# Nanobody swaps against a GntR C-terminal domain-containing protein

The target is a GntR C-terminal domain-containing protein from Burkholderiales.

Target sequence: MHIEIDTFRQSIRHGDAAWRTRLQQAFDELAAVEQPVCAEHRLRWEHLNARFHEALIAAHASPWTLKVLRLLTRHGERYRRYAIGLVDSGRDVHAEHREIFELAMAGLEARAALALEAHIRATPDLLLRAQRDGMKVLPG

Starting nanobody, numbered sequentially rather than by an antibody scheme: EVQLVESGGGQVETGGSLRLSCQASGSIDSFSVAAWFRQRPGKEREFVATISISGGSPTYGSSVKGRFTISRDNAKSTVYLQMNSLKPEDTAVYYCYAGDDYRESWGQGTQVTVSS

Backbone model:
Amino acid sequence: MHIEIDTFRQSIRHGDAAWRTRLQQAFDELAAVEQPVCAEHRLRWEHLNARFHEALIAAHASPWTLKVLRLLTRHGERYRRYAIGLVDSGRDVHAEHREIFELAMAGLEARAALALEAHIRATPDLLLRAQRDGMKVLPG
Amino acid sequence: EVQLVESGGGQVETGGSLRLSCQASGSIDSFSVAAWFRQRPGKEREFVATISISGGSPTYGSSVKGRFTISRDNAKSTVYLQMNSLKPEDTAVYYCYAGDDYRESWGQGTQVTVSS
Repeated sequence: MHIEIDTFRQSIRHGDAAWRTRLQQAFDELAAVEQPVCAEHRLRWEHLNARFHEALIAAHASPWTLKVLRLLTRHGERYRRYAIGLVDSGRDVHAEHREIFELAMAGLEARAALALEAHIRATPDLLLRAQRDGMKVLPG
Repeated sequence: EVQLVESGGGQVETGGSLRLSCQASGSIDSFSVAAWFRQRPGKEREFVATISISGGSPTYGSSVKGRFTISRDNAKSTVYLQMNSLKPEDTAVYYCYAGDDYRESWGQGTQVTVSS
């Protein structure tokens, strides 16, 4: 988790126009399937969500960092699928992604890092609440 | 507390030019960055340009590179967006943005309409 945050800060610091172009593309594609996230495009959402997170760090990620994050992402994606299937999770995931994206594109490294950290931490909390409350997972 | 007010929007024909201004109510050099974003009809807000207020190193979105220029005048607390060779696809509400480690501010937006 901290590895991703530190790498993200470095990507903003060193990112060029090519990095910004790819990040814009990843955000636009993700945005198209998360307003709202629903059962029809859950798997596509998970794929595009992973690509967005990789795009955030792509200007500075080492091969080792990418390997670690891909492992953590596969485990986290499983729990996020479960959490995203909730009828009312109280999260506006698109607003969270938009904030991270806009801060990163403007070059506000410290604020962007805080937004990403809050986003990453919130997923375990949603899973714990879903398990405690016995909420149904949406079909599909 | 710092408020941003955009001006210079309006209607222009394809191939035309407009210059947007963003006036800050306080000193703009108290921020670390200034930027322009836009929202085209039915689309997400997208990045247009950013400039470091201290360093002066601008970066542009791929759709506007070579046609738009972001600049600043710190003495006037103003950020500019010079838009040349305008296309109908540039029709959008344009938002000024400024921020630092602790705060950010958005303008209310100014409409740019590029007619065929």

Every structure and outcome here comes from prediction, and none from measurement.

## 1. p.Gly99Pro

Gly99, in the binder's CDR3, just grazes target Leu108. With proline there, the candidate is expected to be a much weaker binder than the starting design, our first reference. No reliable binding pose emerges, so contacts cannot explain the loss; the loop may need glycine's small size or backbone freedom.

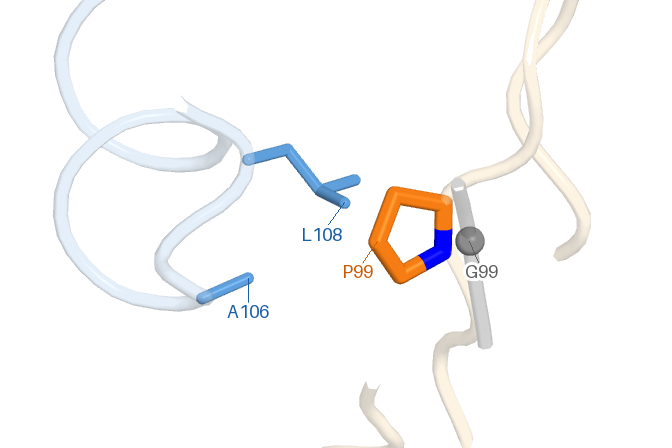
The p.Gly99Pro swap overlaid on the reference pose, with the old residue gray, the new one orange, and target Ala106 and Leu108 blue. Here and below, any dashes link polar atoms that lie close in one sampled model; only those that persist from model to model count as bonds in the text.

## 2. p.Val33Thr

Val33 in CDR1 rests against target Leu108. The swap to threonine is computed to be favorable, and this candidate becomes the reference. Thr33 keeps that contact and adds target Ala106. Threonine preserves valine's branched shape, and its hydroxyl probably suits the exposed backbone where the target helix ends.

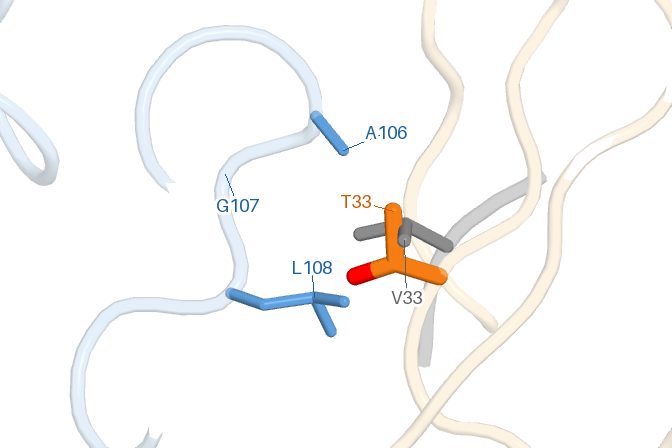
The p.Val33Thr swap beside target Ala106, Gly107 and Leu108.

## 3. p.Gly99His

Histidine replaces the binder's Gly99, at the edge of target Leu108. The calculation strongly disfavors it and cannot place the nanobody with confidence. There may be no room for a ring here.

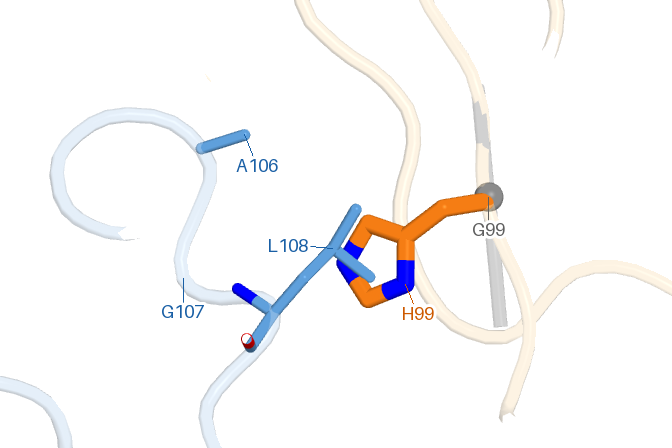
The p.Gly99His swap overlaid on the reference pose, near target Ala106, Gly107 and Leu108.

## 4. p.Asp101Val

Asp101 in CDR3, which lies against target Ala110, becomes valine. This candidate comes out far behind in the prediction. It has no trustworthy pose to inspect, but a branched hydrophobic residue may suit the loop's shape or exposure poorly.

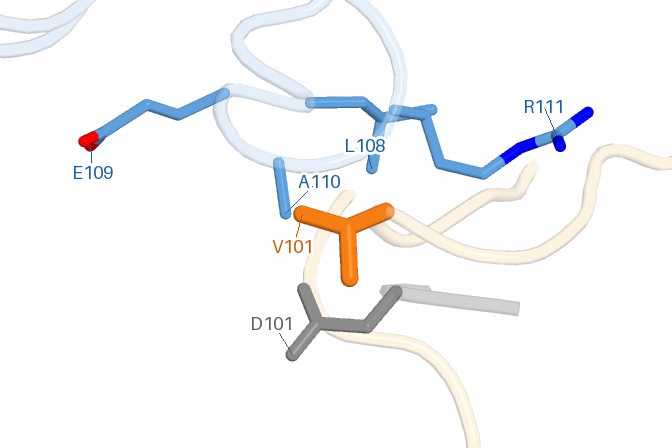
The p.Asp101Val swap overlaid on the reference pose, near target Ala110 and Arg111.

## 5. p.Glu104Ser

Glu104 in CDR3 forms a salt bridge with target Arg111 but also sits near target Glu99. With serine, the modelled interface improves, and the swap joins Thr33 in the reference. Ser104 hydrogen-bonds to target Arg111. A small neutral residue plausibly holds the same partner with less crowding and without repelling the nearby acid.

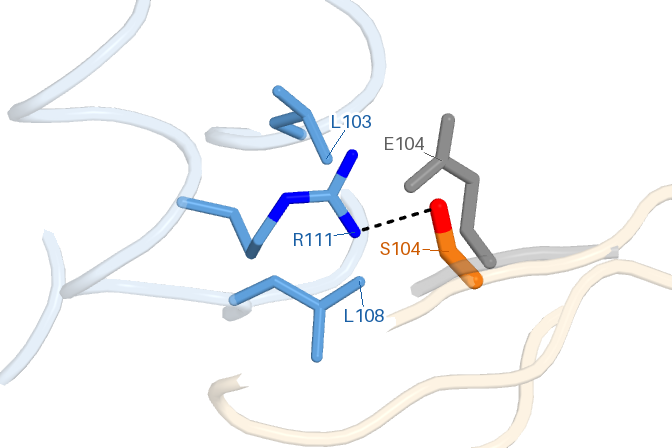
The p.Glu104Ser swap beside target Leu103, Leu108 and Arg111.

## 6. p.Gly99Ala/p.Asp101Gly

Two CDR3 residues change together: Gly99, which brushes target Leu108, and Asp101, now only skimming target Ala110 and Arg111. The pair is computed to be highly unfavorable, and no dependable pose results. Either the added methyl or a looser loop could be responsible.

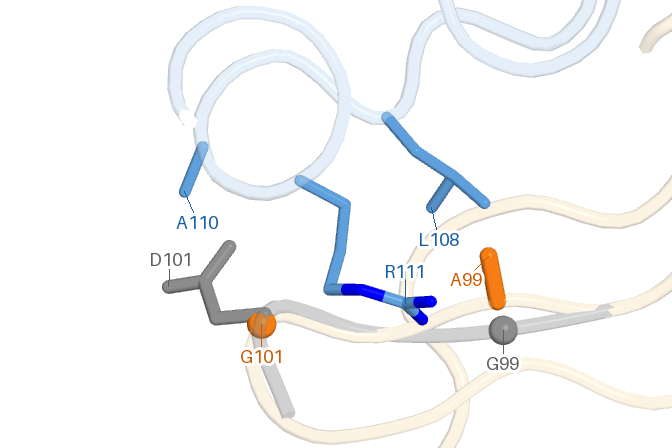
The p.Gly99Ala/p.Asp101Gly swaps overlaid on the reference pose, near target Leu108, Ala110 and Arg111.

## 7. p.Tyr102Asp

Tyr102 in CDR3 makes only glancing contact with target Arg111. The aspartate candidate is expected to be a weaker binder. Asp102 stays equally peripheral and forms no salt bridge. Elsewhere, binder Thr59 gains contact with target Ala17, while binder Thr50 loses its packing against target Ala106. The nanobody may settle differently, though the contacts give no clear cause.

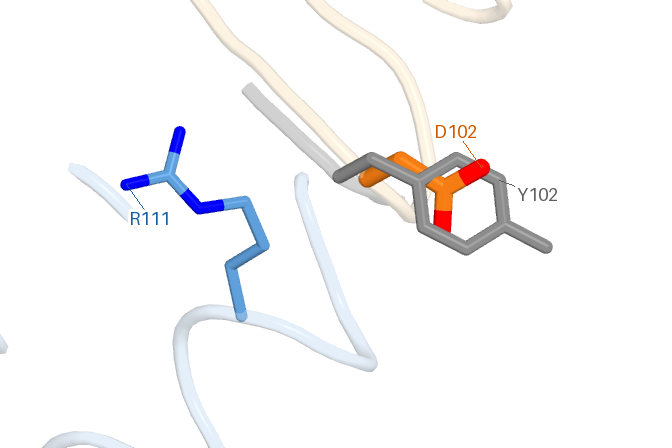
The p.Tyr102Asp swap beside target Arg111.

## 8. p.Thr50Arg/p.Gly55Ser

Both swaps fall in CDR2. Thr50 packs against target Ala106 and hydrogen-bonds to its backbone, while Gly55 has no consistent partner. The candidate comes out ahead in the prediction, and both swaps enter the reference.

Arg50 still touches target Ala106 but bonds to the backbone of target Met105, despite lying near the like-charged target Arg20. Ser55 makes no lasting contact. Binder Glu46 now meets target Gln24, binder Ser62 bonds to target Thr21, and binder Asp100 gains a backbone hydrogen bond to target Arg111, while binder Ala35 loses target Ala106. Arginine suits the free carbonyls at a helix end and is the likelier contributor, but this candidate cannot separate the swaps.

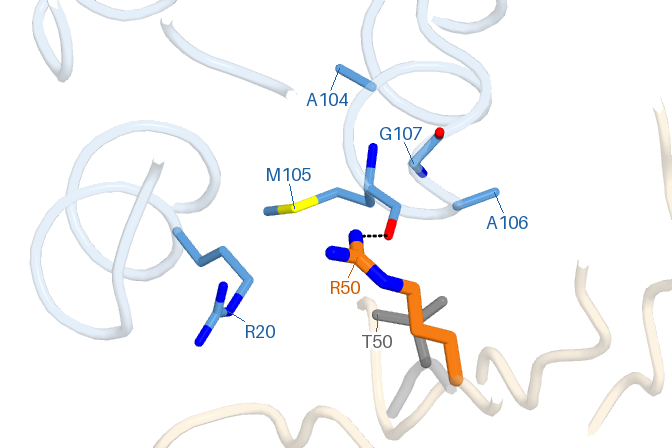
The p.Thr50Arg swap beside target Arg20, Met105 and Ala106.

## 9. p.Asp100Glu

Asp100 in CDR3, with its backbone hydrogen bond to target Arg111, is lengthened by one methylene. The modelled interface deteriorates sharply. Glu100 only grazes target Leu108 and Arg111, the bond is gone, and binder Glu46 leaves target Gln24. Since charge is conserved, aspartate's geometry probably matters, perhaps in shaping the loop.

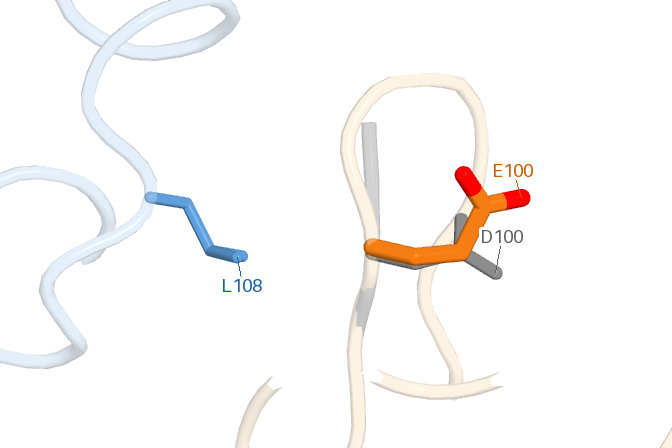
The p.Asp100Glu swap beside target Leu108.

## 10. p.Asp100Val

The same binder aspartate, linked by a backbone bond to target Arg111, now becomes valine. This swap is heavily disfavored by the calculation, which finds no convincing pose. Compactness alone seems insufficient, so the position may need a side chain that is both short and polar.

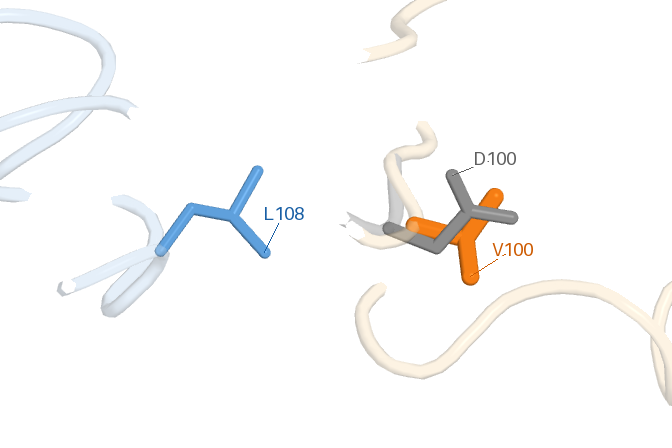
The p.Asp100Val swap overlaid on the reference pose, near target Leu108.

## 11. p.Arg50Thr/p.Ser104Glu

Two binder residues revert: Arg50, which engages target Met105 and Ala106, and Ser104, which bonds to target Arg111. The candidate falls far behind in the prediction. Thr50 bonds to the backbone of target Ala106, and Glu104 packs against target Arg111 and restores the salt bridge, but binder Asp100 loses its backbone bond. The restored contacts appear to be poor substitutes, although the cost cannot be divided between the swaps from this result alone.

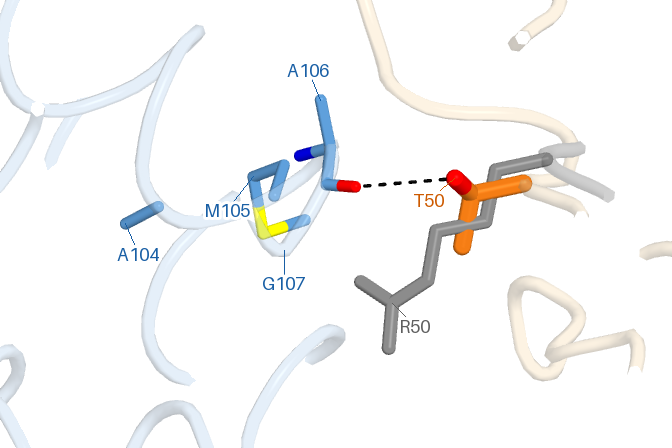
The p.Arg50Thr swap beside target Met105, Ala106 and Gly107.

## 12. p.Ser104Phe

Phenylalanine replaces binder Ser104, a hydrogen-bond partner of target Arg111. A much weaker binder is expected. The ring packs against target Leu103 and Arg111, but binder Asp100 and Arg103 both lose their backbone bonds to that arginine, and binder Glu46 loses target Gln24. Bulk here probably disturbs how CDR3 holds the arginine.

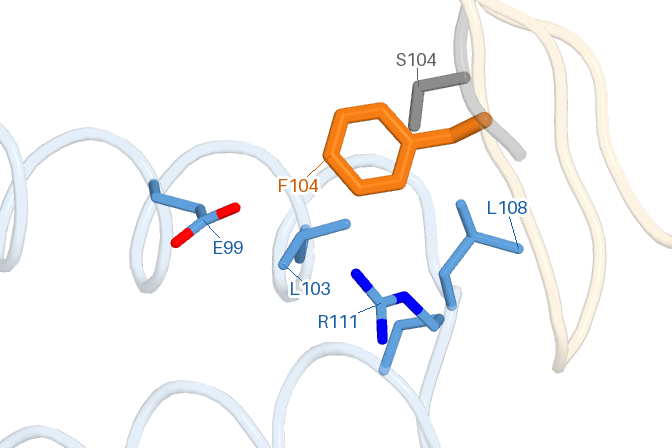
The p.Ser104Phe swap among target Glu99, Leu103, Leu108 and Arg111.

## 13. p.Ser104Glu

Binder Ser104, bonded to target Arg111, reverts to glutamate on its own. The swap is computed to be unfavorable. Glu104 packs and forms a salt bridge with that arginine, yet binder Asp100 loses its backbone bond, and binder Arg50 shifts its bond from target Met105 to Ala106. Again, a larger residue seems to unsettle the fit. The loss is milder than in candidate 11, suggesting that Arg50 helps in its own right.

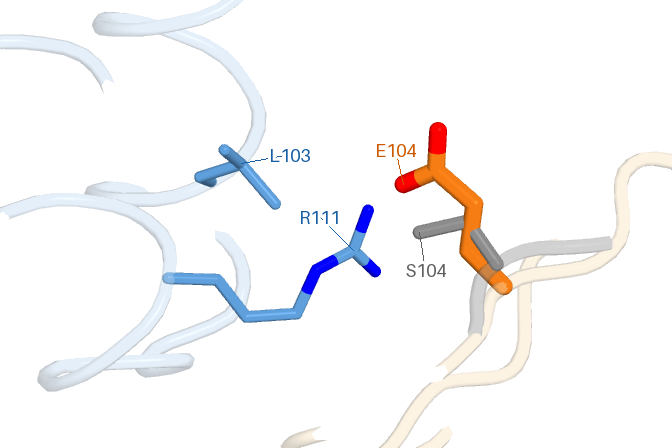
The p.Ser104Glu swap beside target Leu103 and Arg111.

## 14. p.Gly99Arg

Binder Gly99, in light contact with target Leu108, takes on a long, positively charged side chain. The calculation disfavors this by a wide margin and yields no reliable pose. As with proline and histidine, lost space or backbone freedom is a plausible cause.

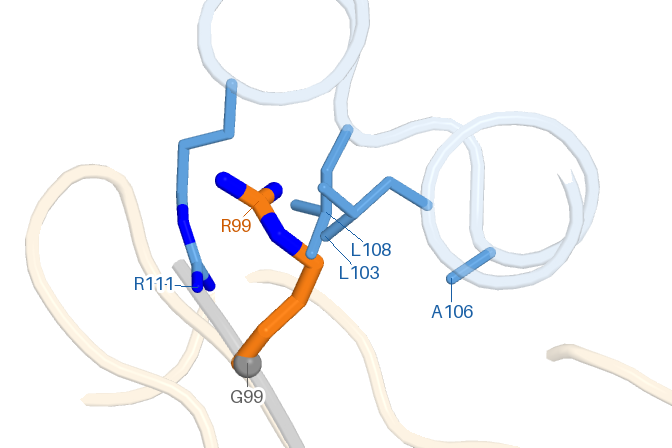
The p.Gly99Arg swap overlaid on the reference pose, near target Leu103, Ala106, Leu108 and Arg111.

## 15. p.Thr33Gln

In the current reference, binder Thr33 touches target Ala106 and Leu108 and bonds to the alanine's backbone. Glutamine comes out about level in the prediction, so threonine stays. Gln33 lacks that bond but spreads across target Ala106, Gly107 and Leu108. Binder Ala35 and Asp101 gain packing against target Ala106 and Ala110, respectively, while binder Asp100 loses its backbone bond. Extra packing may offset the lost bonds, so neither looks indispensable.

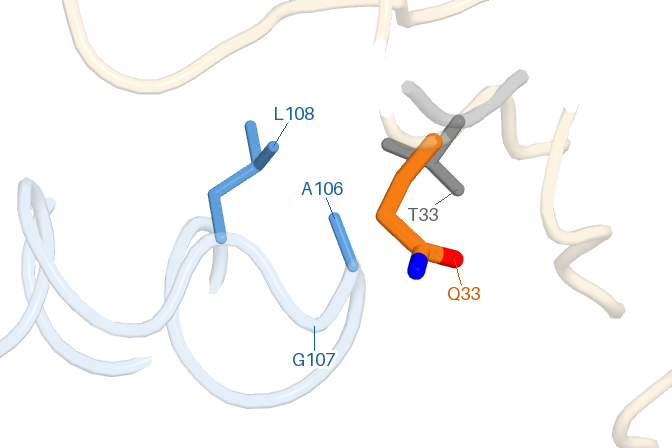
The p.Thr33Gln swap beside target Ala106, Gly107 and Leu108.

## 16. p.Gly99Asp

Aspartate replaces binder Gly99 at its faint contact with target Leu108. The result is computed to be strongly unfavorable, with no credible pose. That such different residues all fare badly points to a need for glycine itself.

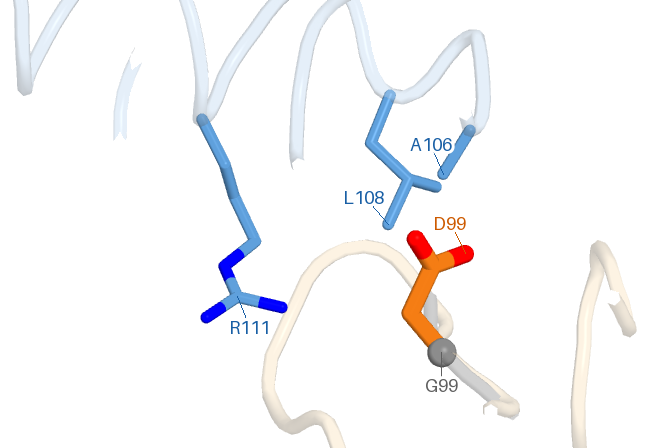
The p.Gly99Asp swap overlaid on the reference pose, near target Ala106, Leu108 and Arg111.

## The final design and what the target wants

Candidate 8 is the best overall. It carries p.Val33Thr/p.Thr50Arg/p.Gly55Ser/p.Glu104Ser, has a confidently modelled interface, and is expected to be a much stronger binder than the starting design.

Final sequence: EVQLVESGGGQVETGGSLRLSCQASGSIDSFSTAAWFRQRPGKEREFVARISISSGSPTYGSSVKGRFTISRDNAKSTVYLQMNSLKPEDTAVYYCYAGDDYRSSWGQGTQVTVSS

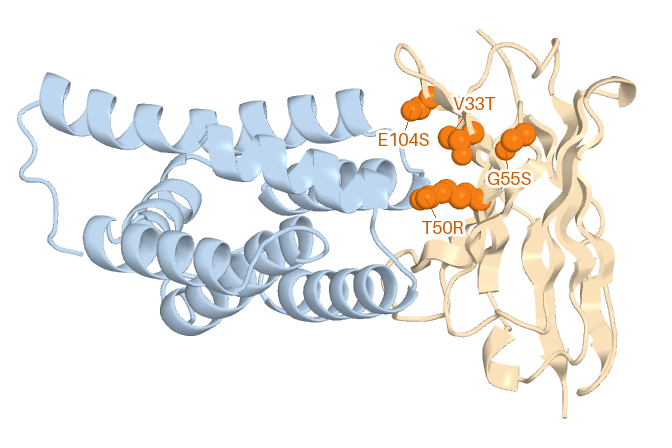
The final complex, with the target pale blue, the binder pale orange, and side chains that differ from the start as orange spheres.

Much of the predicted interface rests on framework residues that are never swapped, so alternatives there are untested. Binder Phe37, Phe47 and Trp106 together lay aromatic surface over target Arg20, Glu102 and Met105. Binder Arg45 forms a salt bridge with target Glu102, and binder Glu44 hydrogen-bonds to target Gln35 and His94.

Around the target's helix end, from Met105 to Leu108, the predictions favor side chains that combine packing with a polar group. That means arginine at binder position 50 and threonine at 33, where glutamine does about as well, with binder Tyr97 covering the same patch. Binder Ser55 has no demonstrated role.

Near target Arg111, the predictions favor a small hydrogen-bonding serine at binder position 104, in a CDR3 that retains Gly99, Asp100, Asp101 and Tyr102. They argue against trading that serine for a salt bridge or aromatic bulk, and against assuming that a loop residue with little target contact is free to change.